The starting design was a helical minibinder of 72 residues, and its modelled complex with the target, a YCII-related domain-containing protein, left it uncertain where the binder sat. All structures and effects on binding described here were computed, not measured.

Target sequence: MQFMLICNESPEDFAKRTDPTDADAYWGAWGAFIGAMTEAGILRKADCLQGPQTATTLRLRSGKREVADGPFAETKEQLGGYFVIDVPDLDAALEWAAQSPSAPTGSVEIRPVVPDPACND

Starting binder sequence: GLSAEEIVEILRELISAGDEDELEEFVGEFGKDVSDELLDRIFERISPEELFSILAFSPRVARAYTRYAKRR

Predicted starting complex, target first:
């Protein structure tokens, strides 16, 4: 079964990405998590996203284009990246998500992926 | 084979272009025989954000990065 792990981070966590004191530990923790999932053979996709200040939101309303700066939702925790993993069930996905660096200070949303018969992996 | 500098240049071009299929093919190809020493040189030269786009494409590269990150 494929699940998307949607990793949300606090503003403090995002700040660590570029802080000379914290950056090595921050990126090292994410690398270790990615490495563990890759070694287990479950990791299918991963992307690290830029901070929410780079986001743009588009809506079409009655055929009119509405464009706003920022993410579609304003929250204390903001999307930092995602993984797609292939594990037996939700319990397995939860055990992996608990190892995410974003779990202690942010969150991990777990969403099942609609099966894609074209992949047949 | 290719030097660390040559590999990093190619990775940056593919990442910048957004050619995910070509990036996956390239990482899978060089990851077959690349030494841990060469990978360390790559990790020293590439930004963490650029690096994360490739870790999912090769278990060997991801293992090497896990060891590299622990040594820092």

The first mutant carried F52M, in the binder's fourth helix, and was predicted to outperform the starting design. A defined binding mode appeared, with Met52 lying against Trp27, Trp30, Gly31 and Ile34 of a target helix. Glycine leaves a hollow among such large neighbours, and flexible methionine probably fitted it better than a rigid phenyl ring. This mutant became the working design.

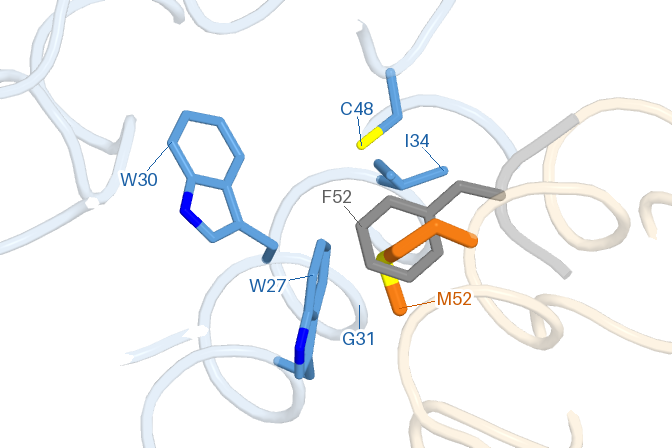
F52M, with the old side chain in gray, the new one in orange, and target Trp27, Trp30, Gly31, Ile34 and Cys48 in blue. Throughout, dashed lines are the polar contacts of just the one model drawn; only those that persist from model to model count as bonds in the text.

As a variant of the working design, E49W, also in the fourth helix, was a weaker predicted binder. Glu49 had rested against target Trp27, and with tryptophan there the binder could not be placed reliably. The indole may have been too bulky for the space beside the target's own ring. Glu49 was kept.

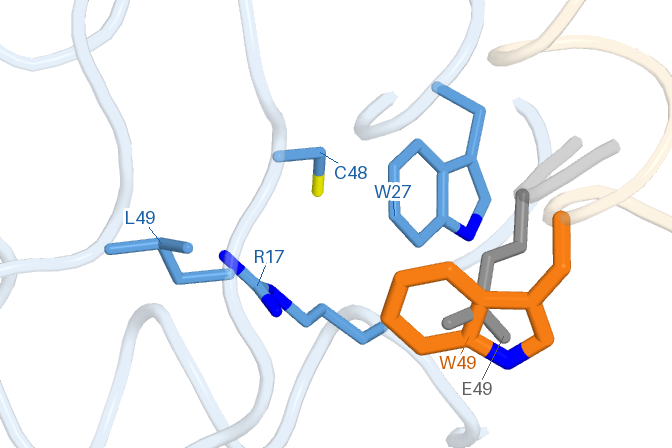
E49W, shown with target Arg17, Trp27, Cys48 and Leu49.

E20R, in the second helix, left the predicted hold about as it was. Glu20 had formed a salt bridge with target Lys45 while lying near the like charge of Asp47; arginine paired with Asp47 instead. Binder Pro59 also gained contact with target Glu39, and binder Thr66 a hydrogen bond to the backbone of target Ala32. This mixed patch apparently offered a partner to either charge, and the mutation was not adopted.

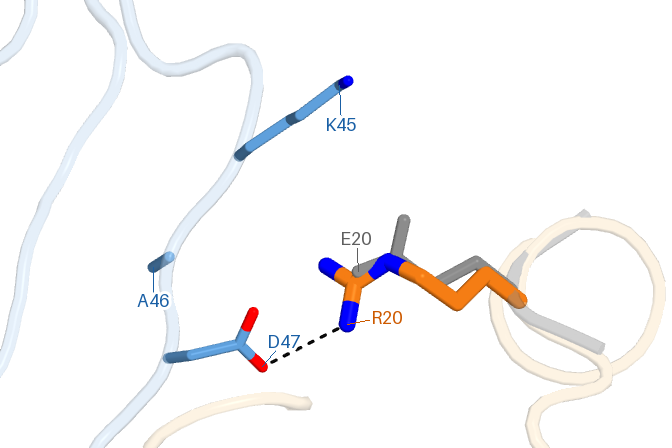
E20R beside target Lys45, Ala46 and Asp47, with the old binder superposed on the new pose.

With E20K and the fifth-helix mutation P59Y in place, the binder was predicted to fall far short of the working design. Glu20 had paired with target Lys45 and Pro59 had touched target Thr38, but the mutant found no settled position. Since position 20 had tolerated a positive charge, the large tyrosine was the likelier cause, though it was not tested alone.

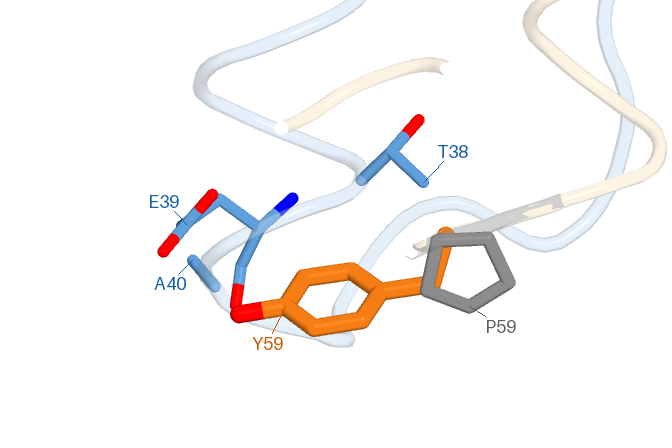
P59Y near target Thr38, Glu39 and Ala40, with the mutant superposed on the earlier design's pose.

The mutant combining P59L and Y65T, both in the fifth helix, was a far weaker binder in the prediction. Pro59 had met target Thr38 and Tyr65 had covered target Gly31; afterwards the docking was uncertain. Added bulk at one site or lost bulk at the other could have been responsible, and neither mutation was kept.

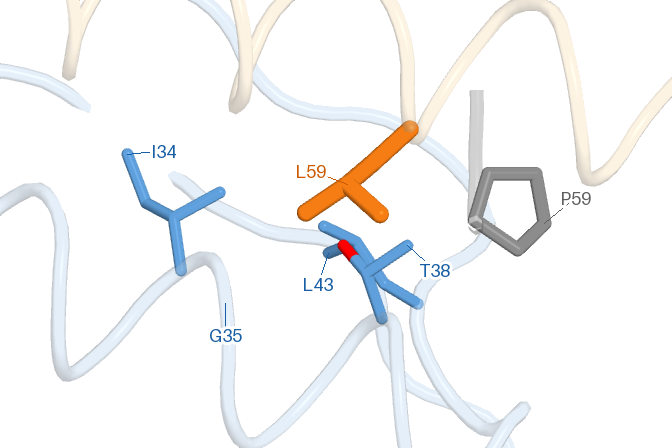
P59L near target Ile34, Gly35, Thr38 and Leu43, with the mutant overlaid on the earlier design's pose.

P59Q alone left the computed hold far looser than that of the working design. The contact with target Thr38 gave way to an ill-defined complex, so a change at position 59 was enough to unsettle the interface. Compact proline plausibly allowed a close approach that the longer, polar glutamine obstructed.

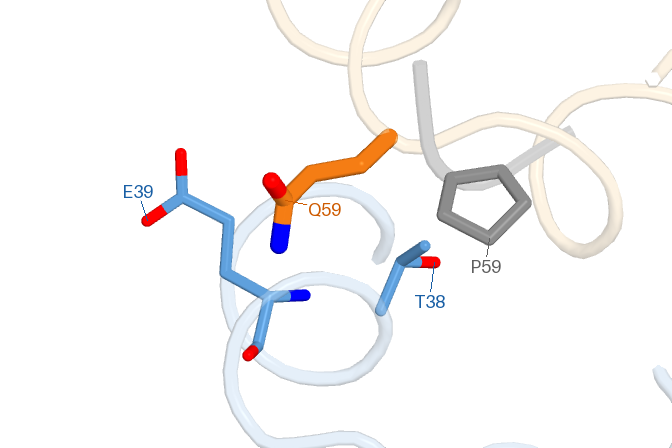
P59Q, shown with target Thr38 and Glu39.

With E20Q and A62L in place, the modelled binder underperformed the working design by a wide margin and had no dependable orientation. E20Q removed the charge that had paired with target Lys45, while A62L enlarged a fifth-helix residue lying against target Thr38. Crowding near that threonine was a reasonable explanation, but the two effects could not be separated.

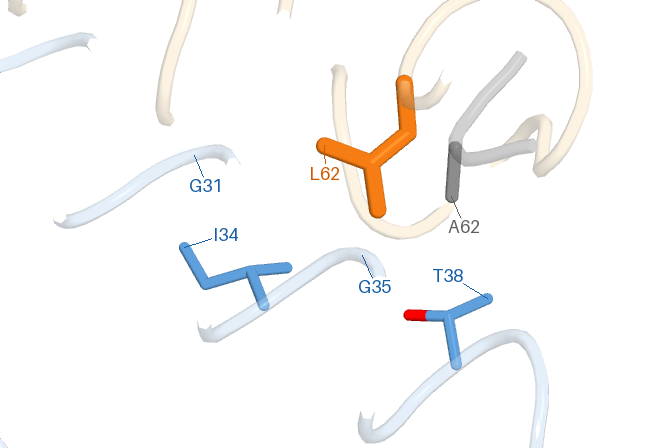
A62L, shown with target Gly31, Ile34, Gly35 and Thr38.

As a variant of the working design, L55K was expected to bind far more weakly. Leu55, in the fourth helix, had made a nonpolar contact with target Ile34, whereas the lysine mutant had no clear seat. Burying a charge beside isoleucine would cost hydration without supplying a partner, which may explain the loss. The working design still carried only F52M.

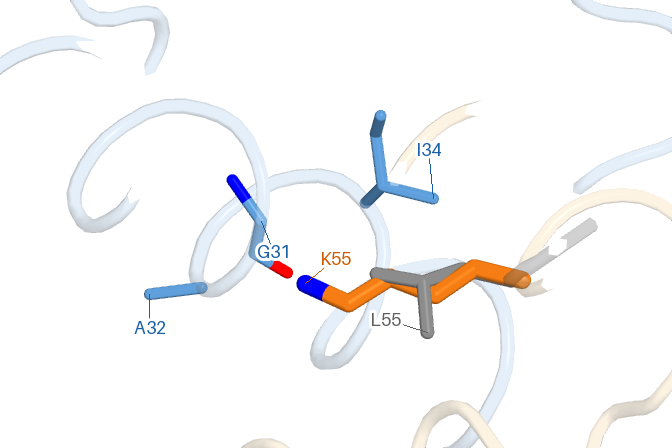
L55K near target Gly31, Ala32 and Ile34, with the mutant superposed on the earlier design's pose.

A69M, in the fifth helix, tightened the predicted hold. Ala69 had made no consistent contact, but methionine reached target Asp24 and Gly28. The longer side chain seemed to span a gap and cover the surface left open by the glycine, extending the interface along the target helix. A69M joined the working design.

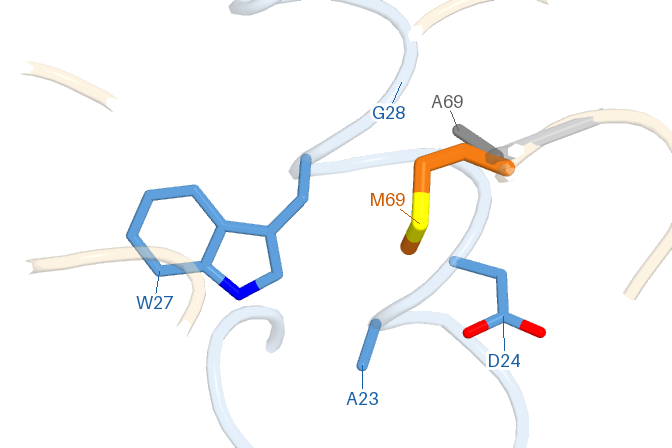
A69M beside target Ala23, Asp24, Trp27 and Gly28, with the old binder overlaid on the new pose.

With M52Y in place, the binder was predicted to perform far below the working design. Met52 had nestled among target Trp27, Trp30, Ile34 and Cys48, and tyrosine left the placement unresolved, as the original phenylalanine had. This hydrophobic recess appeared to prefer a slender, adaptable chain to an aromatic ring.

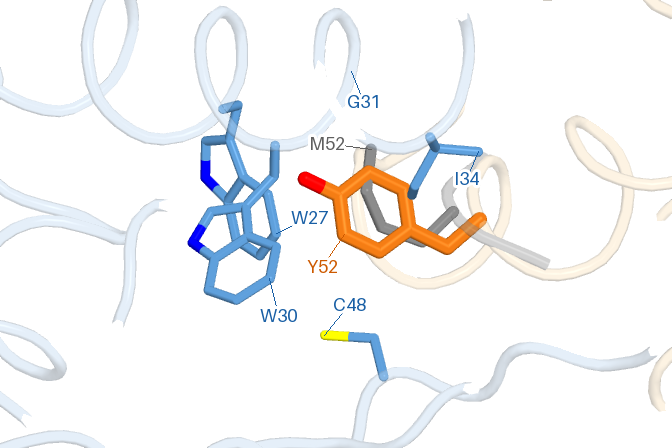
M52Y, shown with target Trp27, Trp30, Gly31, Ile34 and Cys48.

Y65T on its own gave a much weaker predicted binder than the working design. Tyr65 had lain across target Trp27 and Gly31, and without it no reliable complex emerged. Short, branched threonine probably could not replace the ring's broad face. This mutation might therefore have sufficed for the earlier loss alongside P59L, although the background had since changed.

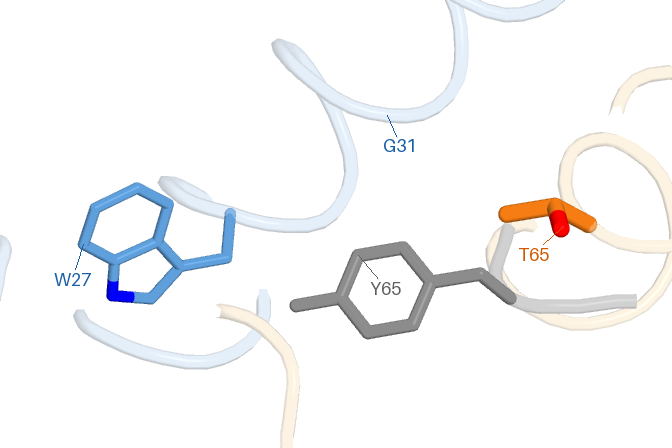
Y65T, shown with target Trp27 and Gly31.

L38V and Y65F together left the modelled hold tighter. Phe65 kept the tyrosine's contacts with target Trp27 and Gly31, suggesting that the hydroxyl was dispensable. Binder position 38, in the third helix, had no regular target contact before or after, and binder Leu55 lost its contact with target Ile34. The contacts did not explain the gain, and both mutations were carried forward.

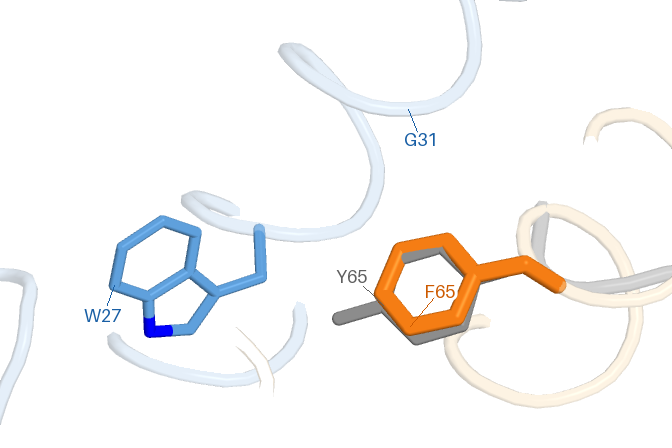
Y65F, shown with target Trp27 and Gly31.

With E49Y and S53W in the fourth helix, the binder greatly underperformed the working design in the prediction. Glu49 had leaned on target Trp27 and Ser53 had only grazed target Ala46; with two aromatic replacements, the binder lost its defined position. Overfilling this edge of the interface would agree with the E49W result, though neither mutation could be singled out.

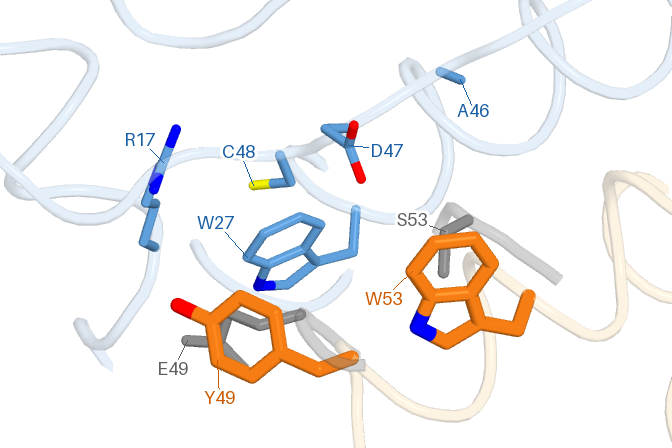
E49Y and S53W, shown with target Arg17, Trp27, Ala46, Asp47 and Cys48.

The mutant bearing E49S and M52F was a far weaker computed binder than the working design. Ser49 no longer engaged target Trp27, while Phe52 kept methionine's partners, target Trp27, Ile34 and Cys48, and added Trp30. Farther away, binder Thr66 lost its packing and hydrogen bond with target Ala32, and binder Arg72 lost touch with target Asp24. The ring may have propped the helices apart, but the shortening at position 49 could also have contributed.

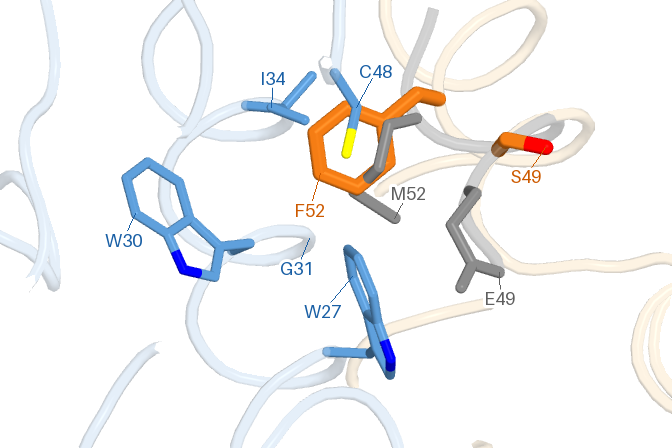
M52F and E49S, shown with target Trp27, Trp30, Gly31, Ile34 and Cys48.

R12Q and P59A made the predicted hold firmer. Position 12, in the binder's first helix, had no lasting target contact with either residue. Ala59 met target Thr38 and Glu39 as proline had, and binder Leu55 regained target Ile34. Alanine is small and suits a helix, so it may have seated well where glutamine had not, but the gain belonged to the pair. Both entered the working design.

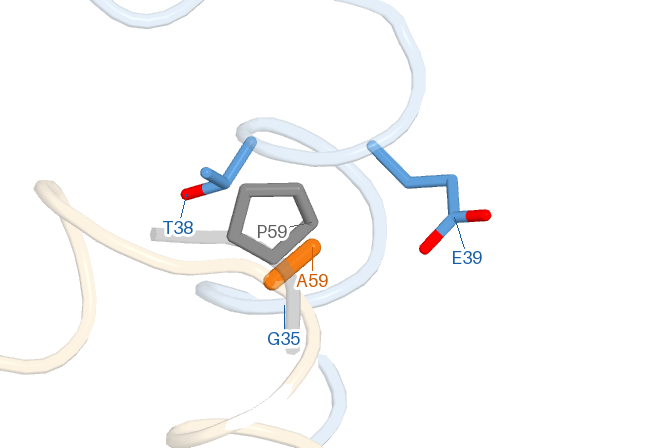
P59A, shown with target Gly35, Thr38 and Glu39.

With S47P and T66V in place, the binder was predicted to outperform the working design. In the fifth helix, Val66 gave up threonine's hydrogen bond to the backbone of target Ala32 but lay against both Gly31 and Ala32. The backbone of binder Ala56 gained a hydrogen bond to target Thr38, while binder Leu55 again parted from target Ile34. Binder position 47, in a loop, remained without a stable contact. Better nonpolar packing or a stiffer loop could have helped, and both mutations were retained.

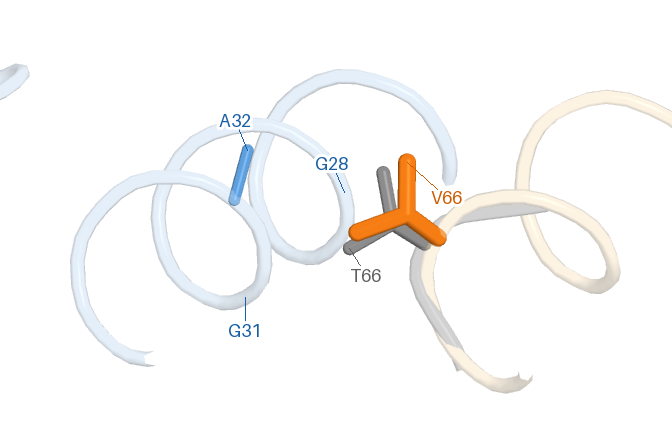
T66V, shown with target Gly28, Gly31 and Ala32.

As a variant of the working design, the mutant with F30M and F65W was a weaker predicted binder. Position 30, in the binder's second helix, made no persistent contact in either form. Trp65 still covered target Trp27 and Gly31 and added a hydrogen bond to the Trp27 backbone, while target Gly31 lost binder Val66 and gained Leu55. The larger ring may have disturbed its neighbours, or Met30 may have altered the binder's own packing. Neither mutation was kept.

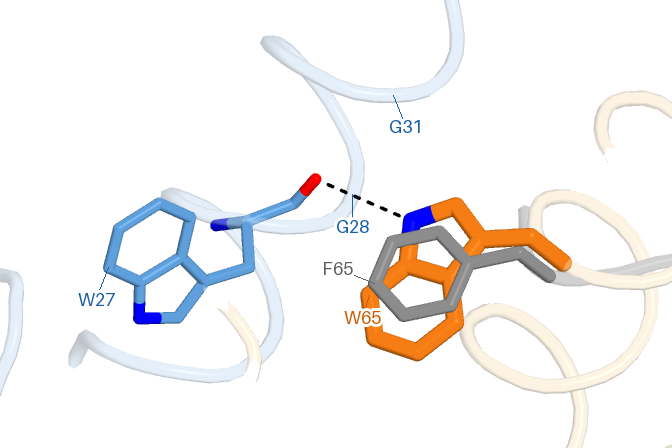
F65W, shown with target Trp27, Gly28 and Gly31.

The best design overall thus carried R12Q, L38V, S47P, F52M, P59A, Y65F, T66V and A69M. It had a well-defined modelled interface and was predicted to bind far better than the starting design.

Final binder sequence: GLSAEEIVEILQELISAGDEDELEEFVGEFGKDVSDEVLDRIFERIPPEELMSILAFSARVARAFVRYMKRR

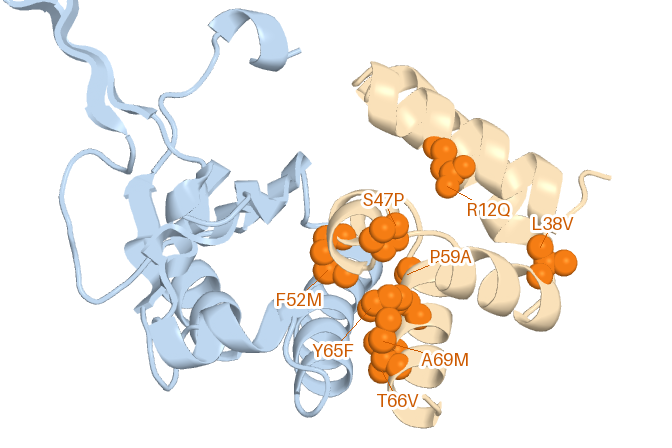
The whole final complex, with the target in pale blue, the binder in pale orange, and side chains that differ from the start as orange spheres.

For this target, the predictions favored two binder helices laid along the target helix that runs from Asp24 to Glu39, with nonpolar side chains covering its glycines and tryptophans. Binder position 52 was best served by flexible methionine, against target Trp27, Ile34 and Cys48. Position 65 called for a flat ring of phenylalanine's size over target Trp27 and Gly31, and position 69 for a chain long enough to reach target Asp24 and Gly28. Valine fitted at 66, against target Gly31 and Ala32. Near target Thr38 the preference was for small residues, with alanine at 59 and the backbones of binder Leu55 and Ala56 close enough to form hydrogen bonds. Salt bridges lined the rim, from binder Glu20, Arg63 and Arg72 to target Lys45, Glu39 and Asp24 respectively, although position 20 accepted either charge.

The predictions disfavored an aromatic ring at binder position 52, tryptophan at 49, lysine at 55, glutamine at 59 and threonine at 65. On the less certain evidence of paired mutations, they also argued against other large residues at 59, added bulk at 53 or 62, serine or tyrosine at 49, and tryptophan at 65.